Substitutions in a minibinder against SecB

The target was the preprotein translocase subunit SecB from Bacillales.

Target sequence: MERPVISFQKYEILNIDYKKVNEQAIEKADISTEVSVGISEGLEAGKVEIDVSSSDPINNRIIKVKVRGLFIINDKSDIEKIKLFLAQNGTAMLYPYVRGIVSMVSALDSETSILLPTINTTK

Starting binder sequence: MKAALIYLFLKSKIKSAPEEKRKEIEELIEKHPDEDFAEFLIELLDRFFGLKLYYDGDFLFFYVPIN

This is the structural model for those sequences.
């Protein structure tokens, strides 16, 4: 049976930060997401890191979550292919964990939770 | 060995680039002294392809554009 290009191994929570802020300190609701992918020398291991910051003016809070996924690279034939699969498939495998963490944390002391939008890494 | 991985990635990007861009990059590489070669290659990737990379000692990281 053929192996996938990358295999998800595990994830790590690097940071969860919840801060209440002063009323009106946040002008507009905003969610920013940064994704980076890492490839080790020898093309054997991969990483995906997702860093989300959510500014919520309704509940006067800023929630930041950073998560890292660890992957095994099974097909070392093309570094561009490895990068593409980490960026697309790796992110898709990791993002549900980030979405779940943000939802849980935002629901702890509020009647409304924050649901992160869908993510598109095809560029 | 950090330069080797960066160079491998640069070569893959050059393959799909217009001939004029490829020749310019290859000429710059040929003329560059051996010092700070990894940093030079990262600069080339940014200058010619707009790619932001960093190396953390073990992994070469690429920022992923998000729509």
């Amino acid at each position: 049976m053929e192996r996938p290009v990358i295999s998800f191994q595990k994830y790590e929570i690097l940071n969860i930060d919840y801060k209440k802020v002063n009323e009106q300190a946040i002008e507009k609701a905003d969610i920013s997401t940064e994704v980076s992918v890492g490839i080790s020398e020898g093309l054997e291991a991969g990483k995906v890191e997702i860093d989300v910051s959510s500014s919520d003016p309704i509940n006067n809070r800023i929630i930041k979550v950073k998560v890292r996924g660890l992957f095994i690279i099974n097909d070392k034939s093309d570094i561009e292919k490895i990068k593409l699969f980490l960026a697309q498939n790796g992110t898709a495998m990791l993002y549900p964990y980030v979405r779940g963490i943000v939802s849980m944390v935002s629901a702890l002391d509020s009647e409304t939770s924050i649901l992160l939008p869908t993510i598109n890494t095809t560029k | 060995m950090k330069a080797a991985l960066i160079y491998l990635f640069l070569k893959s990007k050059i393959k799909s680039a217009p001939e004029e861009k490829r020749k310019e990059i290859e000429e710059l590489i040929e003329k560059h002294p051996d010092e700070d070669f990894a940093e030079f290659l990262i600069e080339l990737l940014d200058r010619f392809f707009g790619l932001k990379l960093y190396y953390d000692g073990d992994f070469l990281f690429f920022y992923v554009p998000i729509n």

All structures and binding effects described here were computed, and none was measured in an experiment.

The first candidate combined K2→E and L60→N, and it greatly underperformed the starting sequence in silico. Binder K2 had made a backbone hydrogen bond to target E41, and binder L60 had paired its backbone with target I39. The model could not place the candidate reliably, so neither substitution could be singled out.

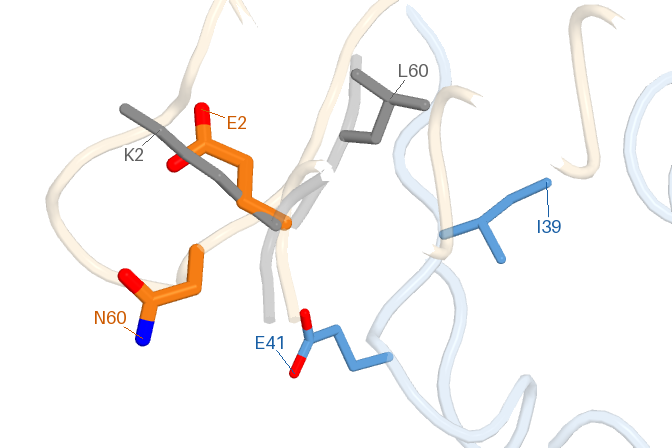
K2→E and L60→N laid onto the earlier pose near target I39 and E41, with old side chains gray, new ones orange and target residues blue. Each close-up shows one of several predicted models, with close polar atoms joined by dashes; the text follows the consensus of the predictions, so the two can differ.

With F9→Q, in the binder's first helix, predicted binding was weaker. The phenylalanine had rested against target I79, E80 and K83. Glutamine hydrogen-bonded to the latter two but lost the isoleucine, suggesting that polar bonds were a poor trade for the ring's hydrophobic contact.

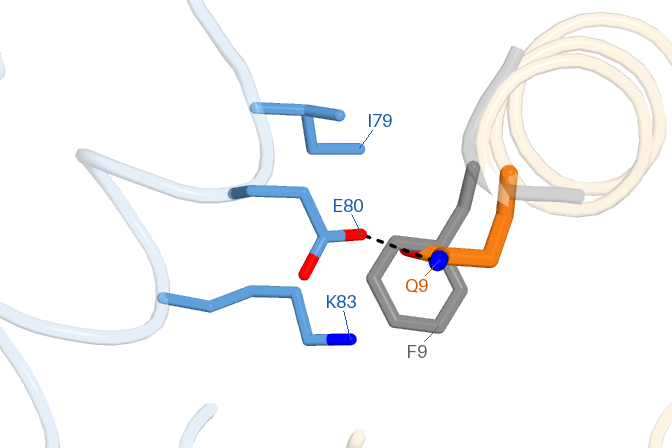
F9→Q beside target I79, E80 and K83.

S12→A with D34→P outperformed the starting sequence in silico and became the parent sequence. The alanine still touched target E80 but lacked serine's hydrogen bond to it, while binder loop position 34 had no lasting target contact in either form. Alanine may have steadied the helix, or proline the loop, but their effects were not separated.

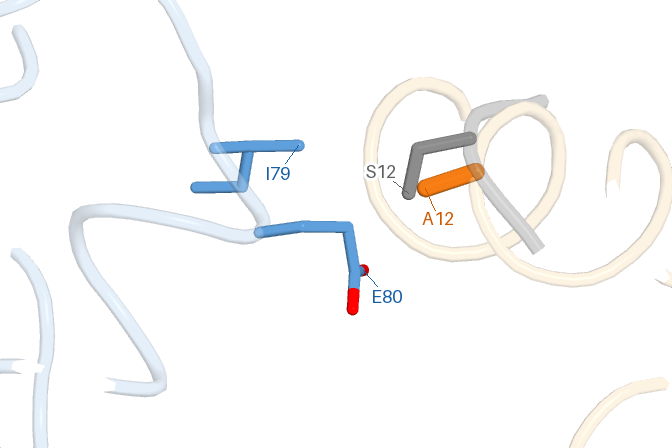
S12→A near target I79 and E80.

Predicted affinity was lower for L5→F, L8→E, F61→Y and N67→S together. Binder F5 extended leucine's contact with target I39 and E41 to S40 and L43, and binder S67 added a hydrogen bond to target N120 while leaving K123. However, binder E8 lost target I79, and binder Y61 kept target G38 and K47 but lost S36, V37 and E49. The reduced packing plausibly outweighed the gains.

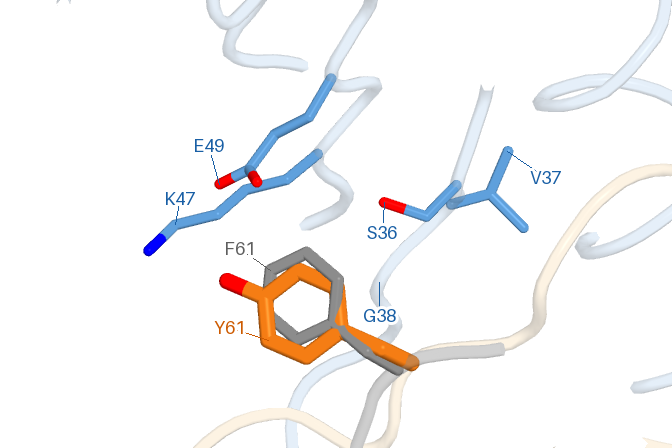
F61→Y with target S36, V37, G38, K47 and E49.

The predicted effect of F59→Q with F62→Y, both in the binder's second strand, was strongly negative. Binder F59 had covered target G38, I39, S40, A45, G46 and K47. Glutamine hydrogen-bonded to the backbone of target I39 but no longer reached A45 or G46, and binder Y62 added a bond to the backbone of target K83. The new bonds apparently did not make up for the missing ring.

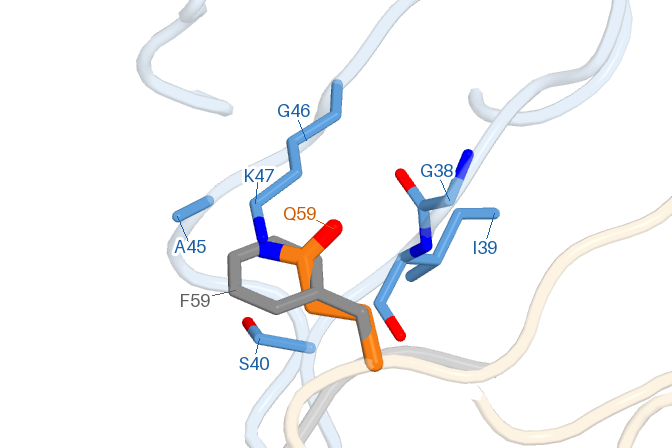
F59→Q over target G38, I39, S40, A45, G46 and K47.

Y54→H with D58→L was computed to be unfavorable. Binder position 54 lost a faint contact with target S36, while position 58 only grazed target I39, S40 and E41 before and after. These contacts did little to explain the result.

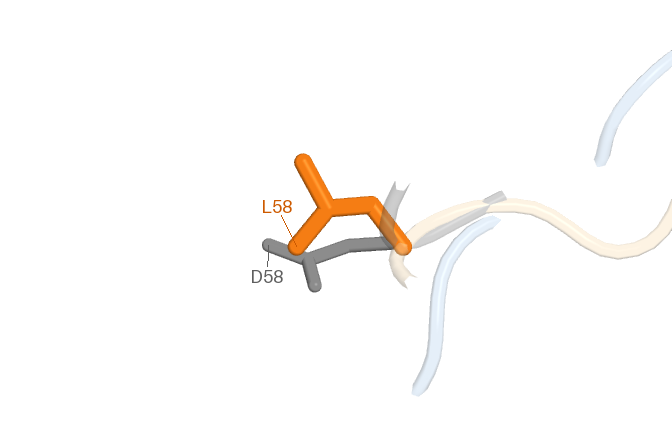
D58→L, with no target residue near enough to be drawn.

The candidate carrying L8→Y and F62→Y underperformed the parent sequence in silico. Tyrosine at binder position 8 lost leucine's contact with target I79. Binder Y62 stayed against target V37 and K83 and again bonded to the latter's backbone. Either the lost helix contact or a hydroxyl in a largely nonpolar spot could have been responsible.

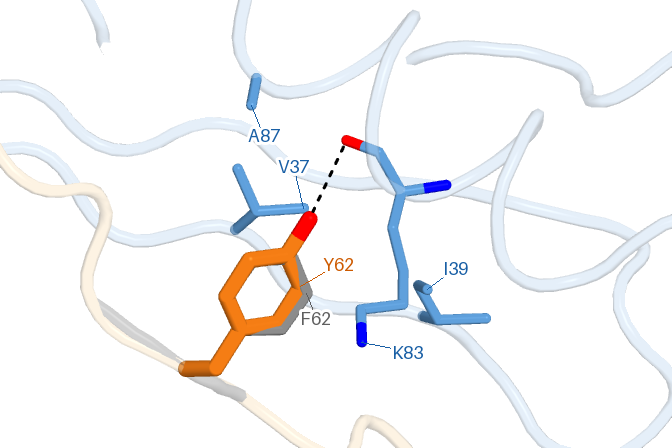
F62→Y among target V37, I39, K83 and A87.

N67→D left predicted binding essentially unchanged and was not kept. The binder's terminal residue lost its backbone hydrogen bond to target N120 and its contact with K123, though it still touched N120. Those interactions seemed to contribute little.

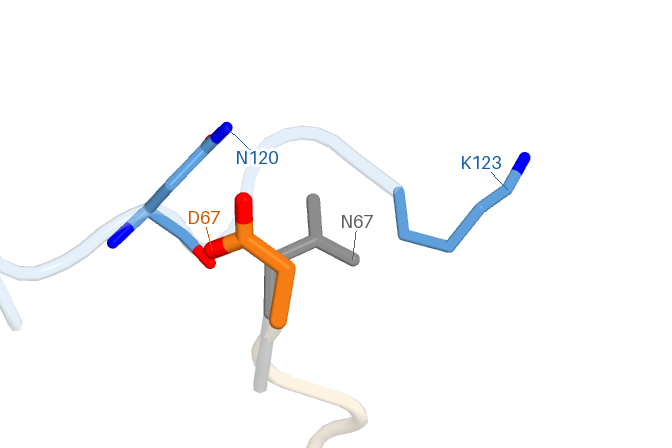
N67→D near target N120 and K123.

For Y54→D with F59→A, predicted affinity was much lower. Binder D54 lost the faint contact with target S36, and binder A59 no longer reached target S40, A45 or G46. New salt bridges from binder D56 and D58 to target K47 did not rescue the candidate. This second large loss involving binder F59 suggested that its broad ring mattered, although it was never changed alone.

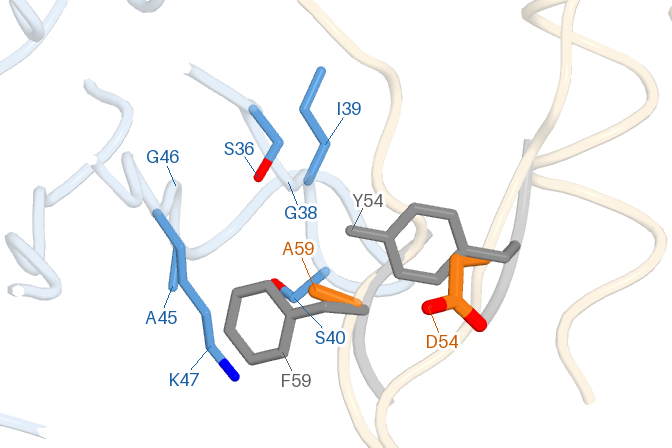
F59→A and Y54→D with target S36, G38, I39, S40, A45, G46 and K47.

V64→I, just past the binder's second strand, gave stronger predicted binding, and this candidate became the parent sequence. Isoleucine preserved valine's backbone pairing with target V35 and its contacts with V35, V37, A87 and T121, and also reached S36. The extra carbon probably filled this mostly hydrophobic site better. Elsewhere, binder K13 formed a salt bridge with target E80.

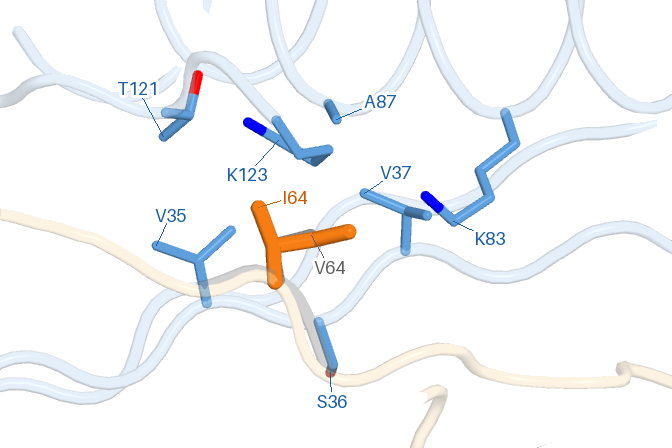
V64→I amid target V35, S36, V37, K83, A87, T121 and K123.

F9→Y, K13→E, Y55→I and F61→W together had a roughly neutral predicted effect and were not carried forward. The new rings at binder positions 9 and 61 retained their predecessors' contacts. Binder E13 replaced the salt bridge to target E80 with a like-charge pairing, and binder I55 lost a hydrogen bond to target E41. Those polar interactions may have been dispensable, or other changes may have offset their loss.

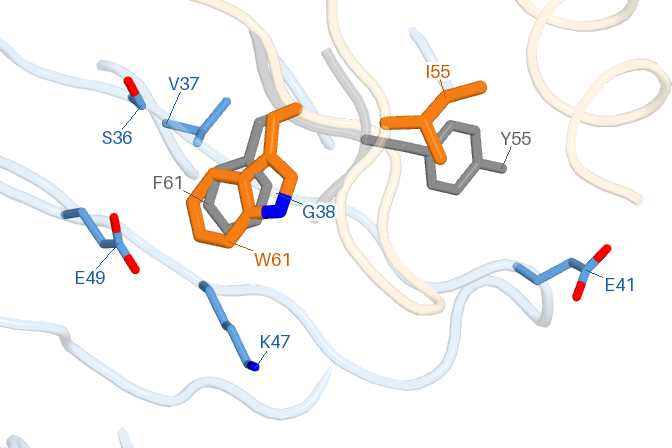
F61→W and Y55→I with target S36, V37, G38, E41, K47 and E49.

On its own, F62→G was computed to be unfavorable. Backbone pairing with target V37 survived, but the side-chain contacts with target V37 and K83 disappeared. The ring probably supplied useful packing, and flexible glycine may also have loosened the binder's strand.

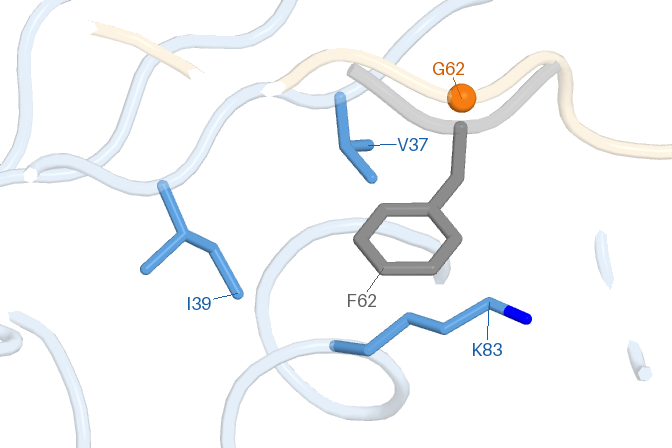
F62→G near target V37, I39 and K83.

Predicted binding was far weaker with D58→N, L60→V, F62→Y and I66→Y. Binder positions 58, 60 and 62 kept their backbone bonds to target E41, I39 and V37 respectively, and binder Y66 still met target V35 and I119. The binder's first helix lost contact with target E80, but the contacts offered no clear cause for so large a drop.

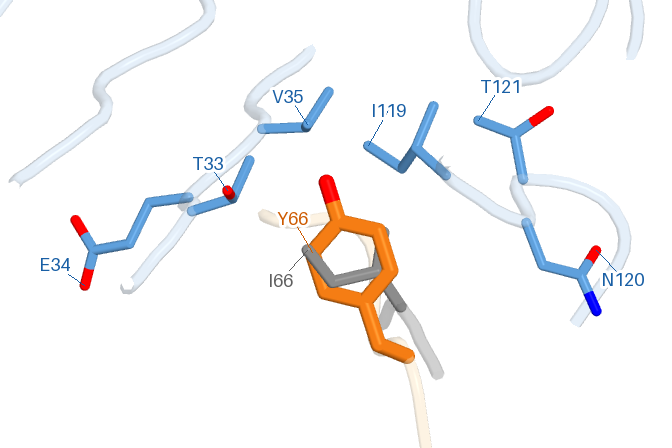
I66→Y with target T33, E34, V35, I119, N120 and T121.

L51→I performed about as well as the parent sequence in silico and was set aside. This binder loop position lost only a marginal contact with target K83, consistent with a peripheral role.

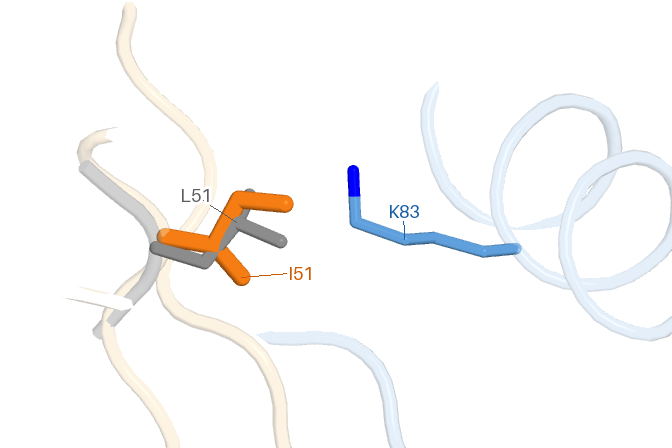
L51→I near target K83.

Y63→L likewise made little difference to predicted affinity and was not adopted. Both side chains merely brushed target V35 and S36, so the binder's strand did not appear to need a ring here.

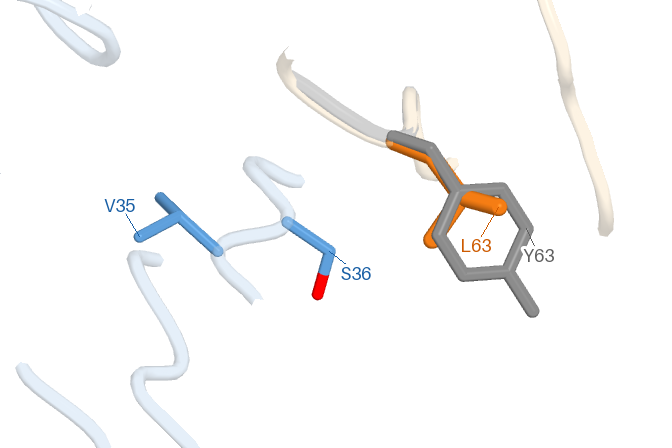
Y63→L beside target V35 and S36.

The combination of M1→S, L5→F, K13→Q and Y63→L outperformed the parent sequence in silico and replaced it. Binder L5 had touched target E41, whereas F5 also spread across I39, S40 and L43. Binder Q13 gave up the salt bridge to target E80, and binder S1 and L63 made only glancing contacts. The wider hydrophobic coverage was a plausible cause, but L5→F was never isolated and had also appeared in a candidate with lower predicted affinity.

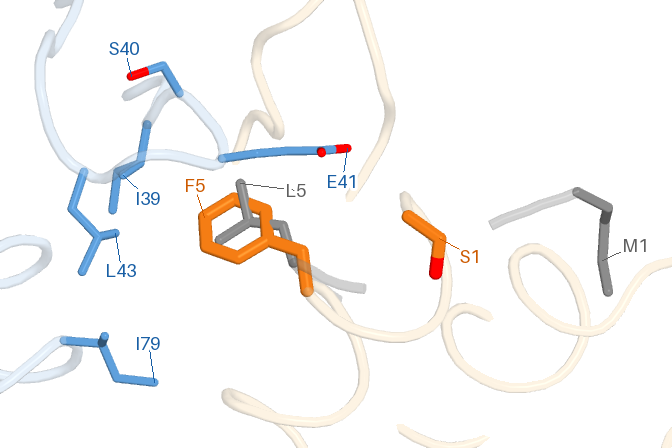
L5→F and M1→S with target I39, S40, E41, L43 and I79.

That candidate was the best overall, with a confidently modelled interface and much stronger predicted binding than the start. It carried M1→S, L5→F, S12→A, K13→Q, D34→P, Y63→L and V64→I.

Final binder sequence: SKAAFIYLFLKAQIKSAPEEKRKEIEELIEKHPPEDFAEFLIELLDRFFGLKLYYDGDFLFFLIPIN

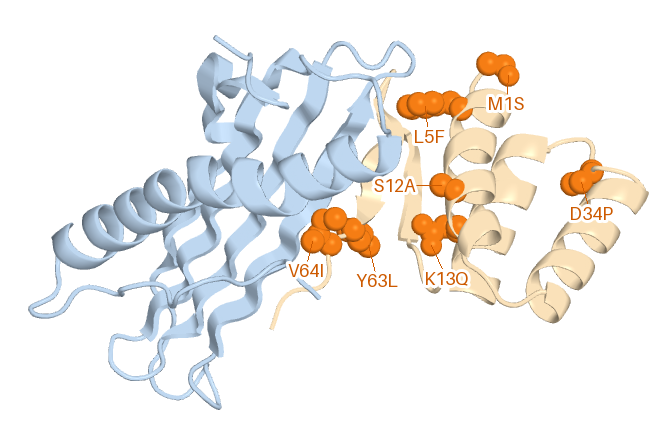
The final complex, with the target pale blue, the binder pale orange and side chains that differ from the start as orange spheres.

Overall, the predictions favored a binder whose backbone paired with target V35, V37 and I39 through positions 64, 62 and 60, with nonpolar side chains covering that strand. The clearest preferences were binder I64 over valine near target A87 and T121, binder F62 over glycine against target V37 and K83, and a ring over glutamine at binder position 9 near target I79. Combined substitutions also supported binder F59 across target S40, A45 and G46, an aromatic at position 61, L8 and A12 in the helix, and possibly F5 near target I39 and L43. Binder positions 51, 63 and 67 tolerated the changes tried.

The predictions argued against shrinking the interface rings or trading their packing for hydrogen bonds and salt bridges. Every candidate with F62→Y, or with a substitution at binder position 8, 59 or 60, also fared worse in silico, although none of those changes was tested alone.